# Substitutions in a minibinder against a lipocalin-like protein

The target was a lipocalin-like domain-containing protein from Bacteroidota.

Target sequence: MKTLTNLLFLMLITLSLSCSKNDSLANRENTNNNSTNVENSNNTNYDTLCTFQSIVLDTSDLVSINKTSIIYNWKLIAYADLSDCSFITEPKDIEKSVEINFKDSENVSGHTLGNTFEGKYLIQNDSIQFIDLLITLVKEPEWGEKFTYAIYNSDLVTIKNDTLIIYYSQSKKAMIFSKQ

Starting minibinder: MLYGMRFSSLEALISFVSDLAEEMGLDAKMRQVKAPEPNGDQEFLVELSKGDSSLYMHWEKKDGKAYLLKAYPE

Structure prediction before any mutation:
């Protein structure tokens, strides 16, 4: 088809010119902290984070989870950076949520603010791997976009009461979910 | 032409793909090609499509950065 060939050609020229002239390494940090100032307005989520702060920060004592305990629908309530004990909580003004549904012992699906995903997962002791995880890439706010990066880099998992914690980026960061 | 295309992070690649798809009216999807290596290295397939036409791009995440390996139409 001429349309695909033209699209491919135009895209390749545009990408080549953009990347060659503008080293993207220099323009990679966009400190999008839209949710940084919202923590004080999310008292319920803050209480949940405070309850698990010490557990999320220490991965040395993780134990095997009961695999059936994860089979539920979970809503993302925070991103954590374990290196400095910082948290980013769910923005107040979003109309949709980020949710992950572990459908059974091997299948997972869900959505972000603007995207959907589906695939398989495997849990071995405290490790989690996502397998064949397909995610759509519609443009969306940082709260949802960060999930896509985070979920592809997941490595450890734990569940404490009604809180699911999925660690990512070599267990240096975490996603914190509450049961739906 | 595509050789040397790179991004400082996987997040930067994701943002670029989503922006491009919105700008050009394309559907975009991302998929794992294989399980991540123990050191965090990964390979992804990005599909951009419109109607029955698709462009596939293979991306490598290595040392935290994303590099374009190859691209081809369907």
């Amino acid at each position: 088809m001429k349309t695909l060939t033209n699209l491919l050609f135009l895209m390749l020229i545009t990408l080549s010119l953009s990347c060659s002239k503008n080293d993207s390494l220099a323009n990679r940090e966009n400190t999008n902290n839209n949710s940084t100032n919202v923590e004080n307005s999310n008292n319920t989520n803050y209480d949940t984070l405070c309850t698990f702060q010490s557990i999320v920060l220490d991965t040395s004592d993780l134990v095997s989870i009961n695999k059936t305990s994860i089979i539920y629908n979970w809503k993302l309530i925070a991103y954590a950076d374990l290196s400095d004990c910082s948290f980013i909580t769910e923005p107040k003004d979003i109309e949709k949520s980020v949710e992950i549904n572990f459908k059974d012992s091997e299948n997972v699906s869900g959505h972000t603010l603007g995207n959907t995903f589906e695939g398989k997962y495997l849990i071995q002791n405290d490790s989690i791997q996502f397998i064949d995880l397909l995610i759509t890439l519609v443009k969306e706010p940082e709260w949802g976009e960060k999930f896509t990066y985070a979920i592809y880099n997941s490595d450890l998992v734990t569940i404490k009461n009604d809180t699911l914690i999925i660690y990512y980026s070599q267990s240096k960061k975490a996603m914190i979910f509450s049961k739906q | 032409m595509l050789y040397g295309m790179r991004f400082s992070s996987l997040e930067a690649l994701i943002s670029f793909v989503s922006d491009l798809a919105e700008e050009m009216g394309l559907d975009a999807k991302m998929r794992q090609v294989k399980a991540p290596e123990p050191n965090g290295d990964q390979e992804f397939l990005v599909e951009l499509s419109k109607g029955d036409s698709s462009l596939y791009m293979h991306w490598e995440k290595k040392d935290g950065k994303a590099y374009l390996l190859k691209a081809y139409p369907e």

Every structure and every effect on binding described here came from computation rather than experiment.

## I14Y + Q32K + K61R

In the starting binder, helical Ile14 lay against target Glu145, Thr148 and Tyr149. On the binder's strands, Gln32 hydrogen-bonded to the target backbone at Phe130 and Leu133, and Lys61 to target Asn153. The variant was predicted to bind far more weakly. It could not be placed reliably on the target, leaving the cause unresolved.

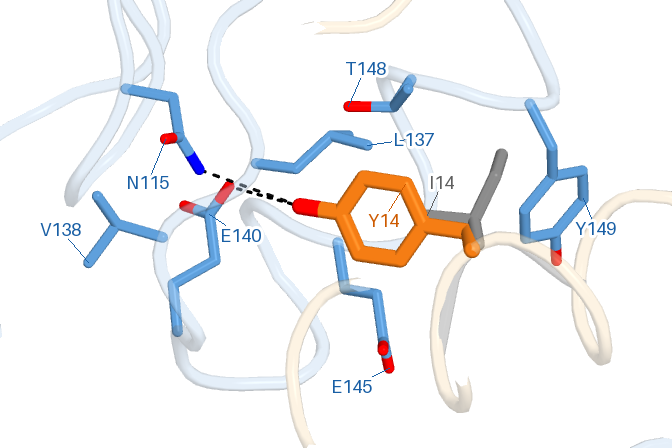
I14Y beside target Glu145, Thr148 and Tyr149, with the old side chain gray, the new one orange and target residues blue. Each close-up shows one of several predicted models, with close polar atoms joined by dashes; the text follows the consensus of the predictions, so the two can differ.

## A28V

Ala28, on the binder's second strand, shared a backbone hydrogen bond with target Leu137. Valine was predicted to weaken binding. It kept that bond and leaned against Leu137, but binder Val17 lost its contact there, suggesting that the branched side chain competed with a neighbor.

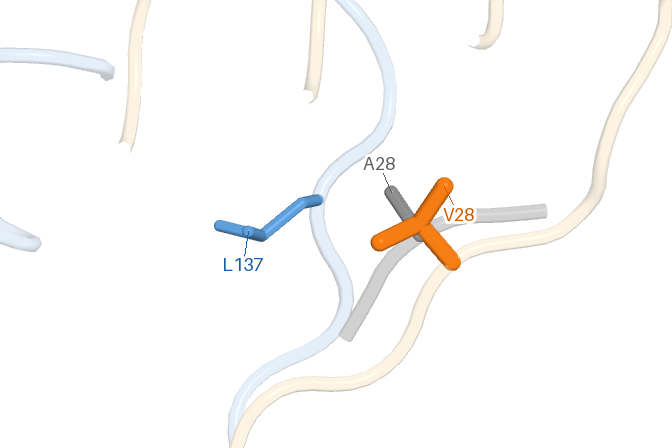
A28V beside target Leu137.

## P73E

Pro73, on the binder's last strand, rested against target Leu4. Glutamate was predicted to stabilize the complex, and this variant became the parent. Glu73 only grazed target Met1, Leu4 and Thr5, so its contacts did not explain the gain. Removing proline, which lacks a backbone NH, may have suited the strand.

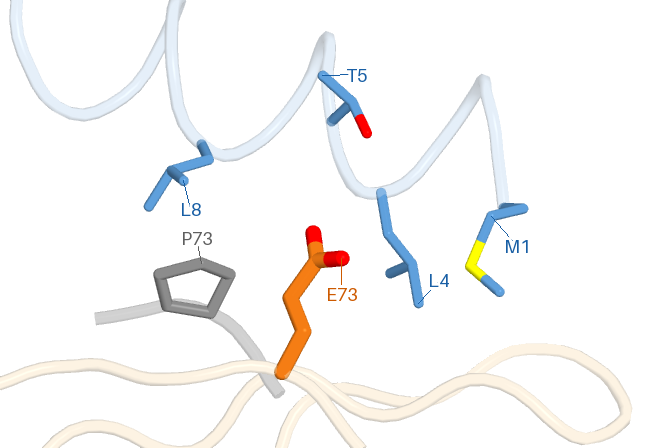
P73E near target Met1, Leu4 and Thr5.

## L26F + A28M + P36L

Binder loop residues Leu26 and Pro36 brushed target Leu4 and Tyr152, respectively, while Ala28 paired with target Leu137. Together the substitutions were predicted to destabilize the complex greatly. The binder shifted, bringing Phe26, Met28 and Leu36 against target Leu7, Leu137 and Asn153, respectively. Binder Val17 again lost target Leu137, hinting at crowding from position 28, although no substitution was isolated.

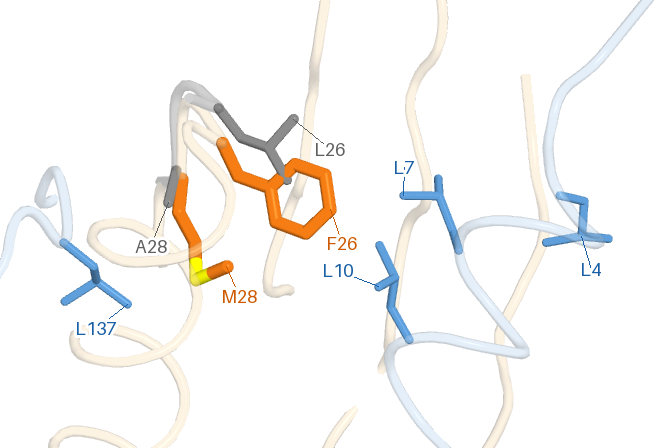
A28M and L26F with target Leu4, Leu7 and Leu137.

## R31K + F44L + K61R

On the binder's strands, Arg31 touched target Leu134, Phe44 met target Tyr152, and Lys61 hydrogen-bonded to target Asn153. Weaker binding was predicted for the variant. Each replacement kept its partner, but binder Gln42 lost its hydrogen bond to the target's Tyr152 backbone. Even conservative exchanges may have disturbed the fit around that tyrosine.

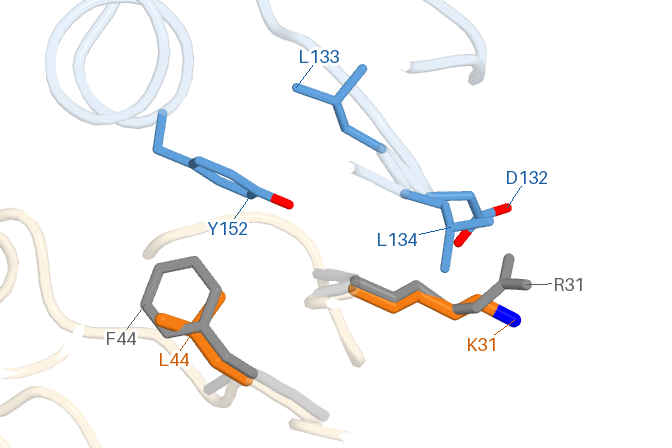
R31K and F44L with target Leu134 and Tyr152.

## M5L

Met5, on the binder's first strand, contacted target Met11 and Leu12. Leucine left predicted binding essentially unchanged and was not retained. It touched target Leu15 instead, apparently trading one hydrophobic contact for a comparable one along the same helix.

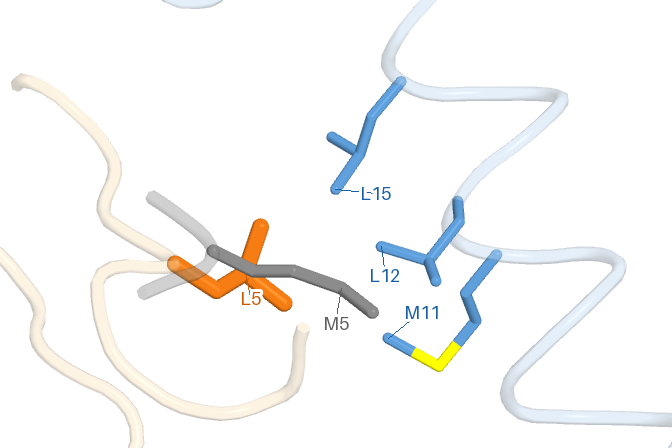
M5L beside target Met11, Leu12 and Leu15.

## S8D + S15R + P36L

In the binder's loops, Ser8 had no steady partner and Pro36 skimmed target Tyr152; helical Ser15 scarcely reached target Glu145. The variant was predicted to bind more tightly and became the parent. Arg15 formed a salt bridge with target Glu145, Leu36 lay against target Asn153, and Asp8 met target Ala26. Binder Ala35 also gained contact with target Gln129. Charge pairing and closer loop packing plausibly helped, though their shares could not be separated.

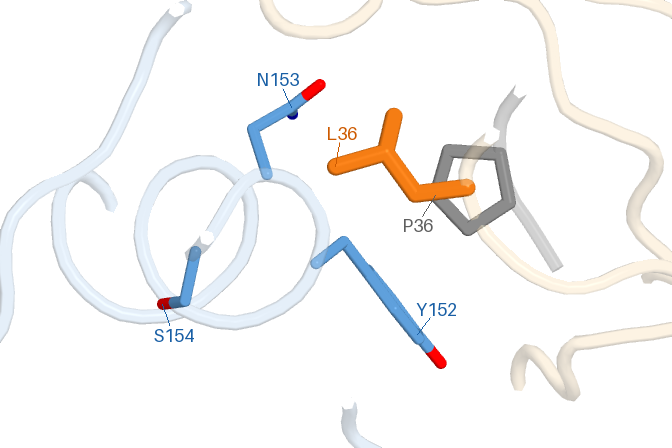
P36L beside target Tyr152, Asn153 and Ser154.

## I14R + E23W + N39Y

In the binder's helix, Ile14 sat against target Thr148 and Tyr149, while Glu23 had no lasting contact. Its loop residue Asn39 grazed target Gln170. The combination was predicted to weaken binding sharply. Arg14 formed a salt bridge with target Glu140 and touched Leu137 and Glu145 as the binder shifted; neither new aromatic residue engaged the target. Both variants replacing Ile14 fared badly, suggesting that its aliphatic packing mattered, though each carried other substitutions.

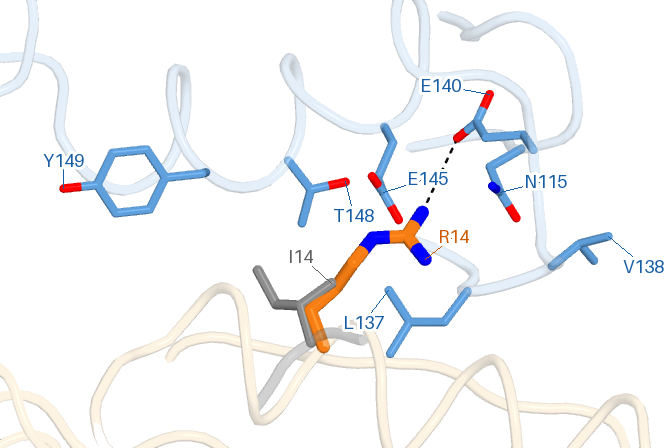
I14R among target Leu137, Glu140, Glu145 and Tyr149.

## R15S + L36K + Q42E

Binder Arg15 paired with target Glu145, Leu36 touched target Asn153, and third-strand Gln42 hydrogen-bonded to the target's Tyr152 backbone. Their replacement was predicted to destabilize the complex. Lys36 took over the bond to Tyr152, while Ser15 and Glu42 made only glancing contacts. The lost salt bridge may have contributed, as may glutamate's inability to donate glutamine's hydrogen bond.

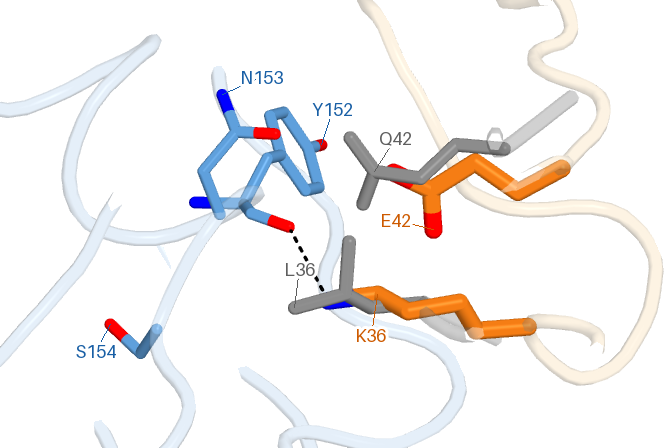
L36K and Q42E near target Tyr152 and Asn153.

## A12E

Ala12, in the binder's helix, lightly touched target Leu25. Glutamate was predicted to make little difference, and the parent was kept. Glu12 found no steady partner, consistent with a position at the margin of the interface.

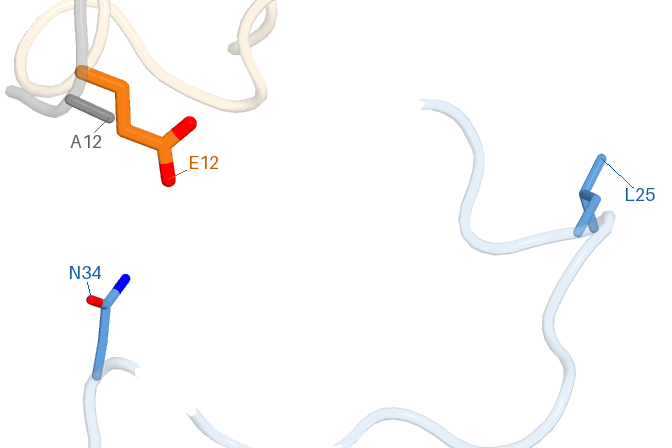
A12E with target Leu25 and Asn34.

## K29Q + L36H + G40F

Lys29, on the binder's second strand, lay against target Leu134. Its loop residues Leu36 and Gly40 met target Asn153 and, faintly, Gln170. This variant was predicted to bind more weakly. Gln29 preserved the strand contact, but neither His36 nor Phe40 held the target, and binder Ala35 lost target Gln129. A loosened loop was a plausible cause.

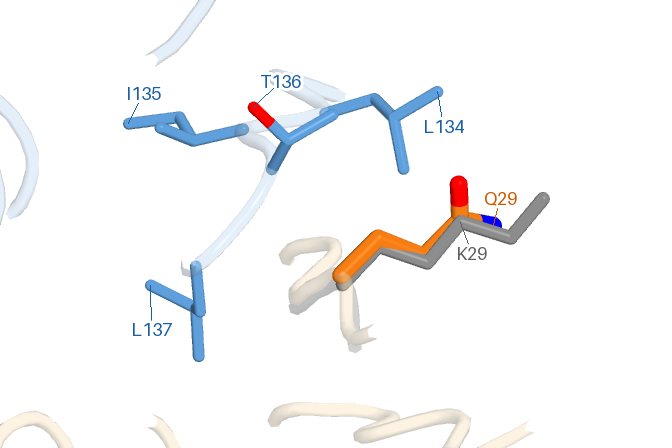
K29Q beside target Leu134 and Thr136.

## A35L

Binder loop residue Ala35 rested on target Gln129. Leucine was predicted to weaken binding. It still touched Gln129, but neighboring binder Leu36 lost target Asn153, suggesting that the loop accommodated the longer side chain at its neighbor's expense.

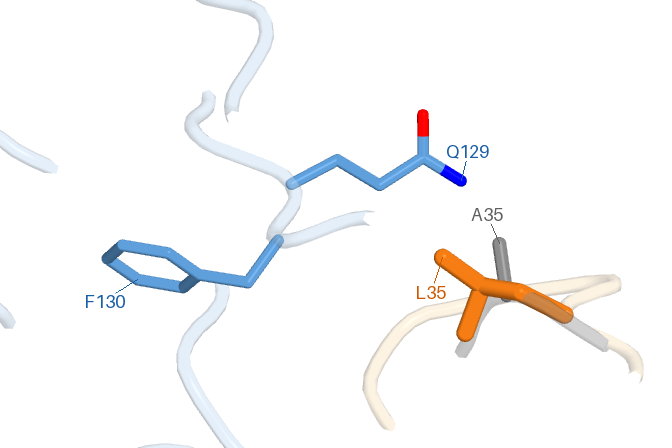
A35L beside target Gln129 and Phe130.

## L2V + M5F + R31W

Near the binder's N terminus, Leu2 contacted target Phe9 and Leu12, and Met5 shared Leu12. Binder Arg31 lay on target Leu134. A large destabilization of the complex was predicted. Val2 lost contact, Phe5 spread across target Leu12, Leu15 and Ser16, and Trp31 kept its partner. Binder Lys29, Ala35 and Leu36 all lost contacts, so disruption along the strand and loop may have outweighed the added aromatic packing.

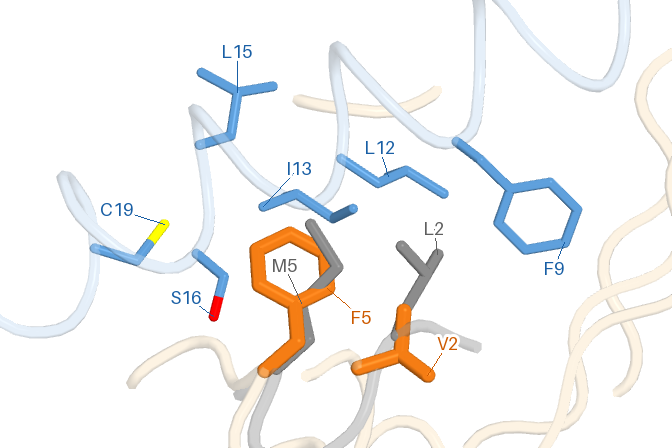
M5F and L2V with target Phe9, Leu12, Leu15 and Ser16.

## A21M

Ala21, in the binder's helix, only just reached target Leu137. Methionine was predicted to destabilize the complex. It pressed against target Leu137 and Val138, but binder Glu22 lost its packing with target Lys139, and contacts with the target's N-terminal helix rearranged. The extra bulk probably altered how the binder's helix was seated.

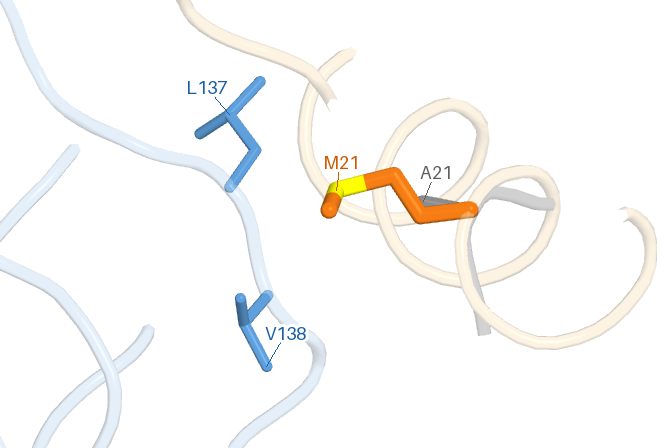
A21M beside target Leu137 and Val138.

## D8Y + K50H + E73A

Binder Asp8 touched target Ala26, third-strand Lys50 brushed target Leu4, and Glu73 now hydrogen-bonded to target Thr5. Predicted binding stayed about the same, and the parent remained. Tyr8 kept the Ala26 contact, whereas His50 and Ala73 had no steady partners. Unless opposing effects canceled, neither acidic side chain was essential.

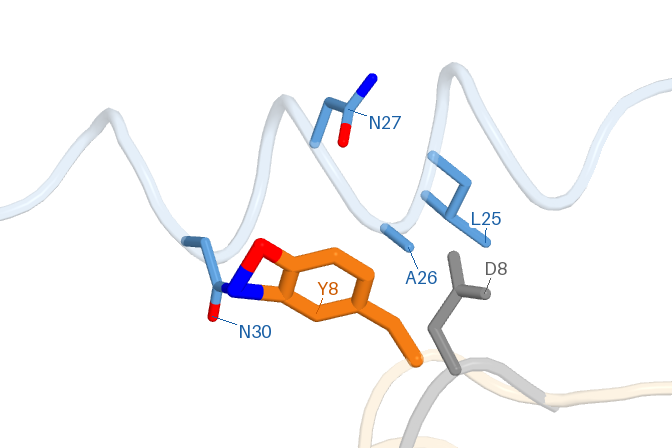
D8Y near target Leu25, Ala26 and Asn27.

## E11Y

Glu11, in the binder's helix, lay against target Tyr149. Tyrosine was predicted neither to strengthen nor to weaken binding appreciably, leaving the parent in place. Tyr11 kept that contact and both touched and hydrogen-bonded to target Glu145. Binder Leu26 meanwhile lost target Leu8, which may have offset the gain.

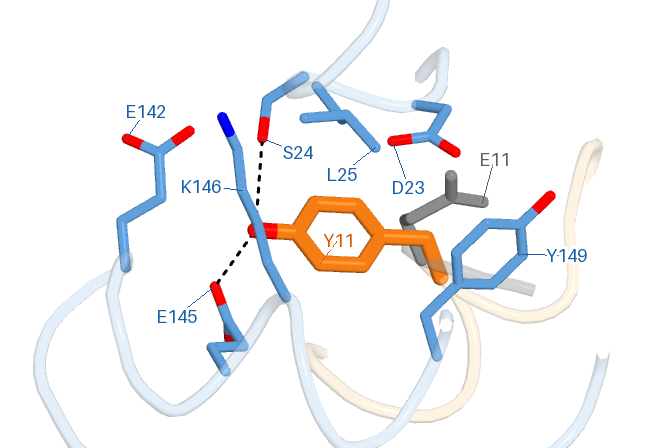
E11Y with target Glu142, Glu145 and Tyr149.

## E11Y + A35P + K61Q

In the parent, Glu11 contacted target Tyr149, Ala35 met target Gln129, and Lys61 hydrogen-bonded to target Asn153. The combination was predicted to strengthen binding and was retained. Tyr11 hydrogen-bonded to target Glu145 and lay along Glu145, Lys146 and Tyr149, while Pro35 and Gln61 kept their predecessors' partners. Because E11Y alone had been neutral, the gain presumably required one or both of the other substitutions. Proline may have steadied the loop without displacing binder Leu36.

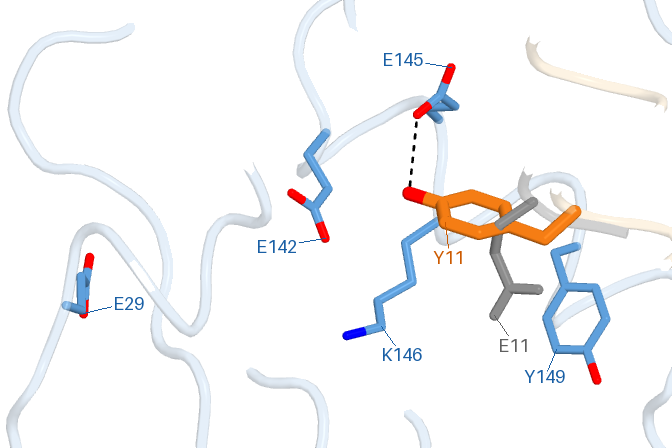
E11Y with target Glu145, Lys146 and Tyr149.

## S8D + E11Y + S15R + A35P + P36L + K61Q + P73E

This last variant, with its accumulated substitutions, was the best overall and was predicted to bind far more tightly than the starting design.

Final sequence: MLYGMRFDSLYALIRFVSDLAEEMGLDAKMRQVKPLEPNGDQEFLVELSKGDSSLYMHWEQKDGKAYLLKAYEE

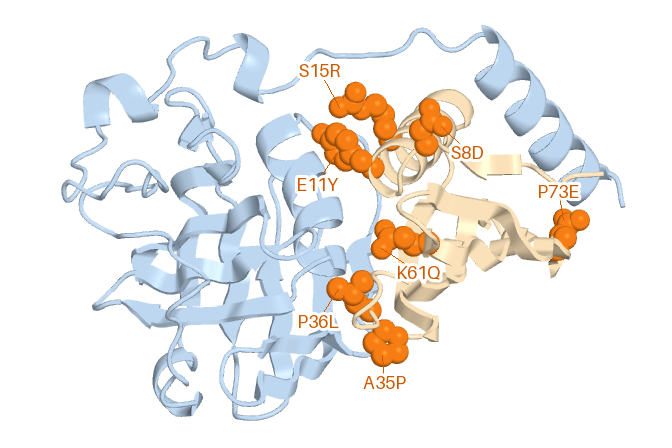
The final complex, with the target pale blue, the binder pale orange and side chains that differ from the start as orange spheres.

## What the predictions favored

Against the target helix from Glu145 to Asn153, the predictions favored hydrophobic packing bordered by polar partners. Binder Leu10, Ile14, Met30 and Phe44 covered target Tyr149 and Tyr152. Binder Arg15 and Tyr11 offered target Glu145 a positive charge and a hydrogen bond, while the binder's Gln42 and Gln61 amides engaged target Asn153.

Alongside, binder Ala28, Met30 and Gln32 paired through their backbones with target Leu137, Ile135 and Leu133, and acidic binder residues 19 and 22 complemented target Lys139. The preferred binder loop had a compact residue at 35 and leucine at 36. Nonpolar binder residues, including Leu2, Met5, Phe16 and Leu55, matched the target's hydrophobic N-terminal helix.

The predictions disfavored larger side chains at binder positions 21 and 28, leucine at 35 and proline at 73. Replacing Ile14 or Leu36 also looked unfavorable, though only in combinations. A new contact tended to bring no predicted benefit when it displaced a neighbor's existing one.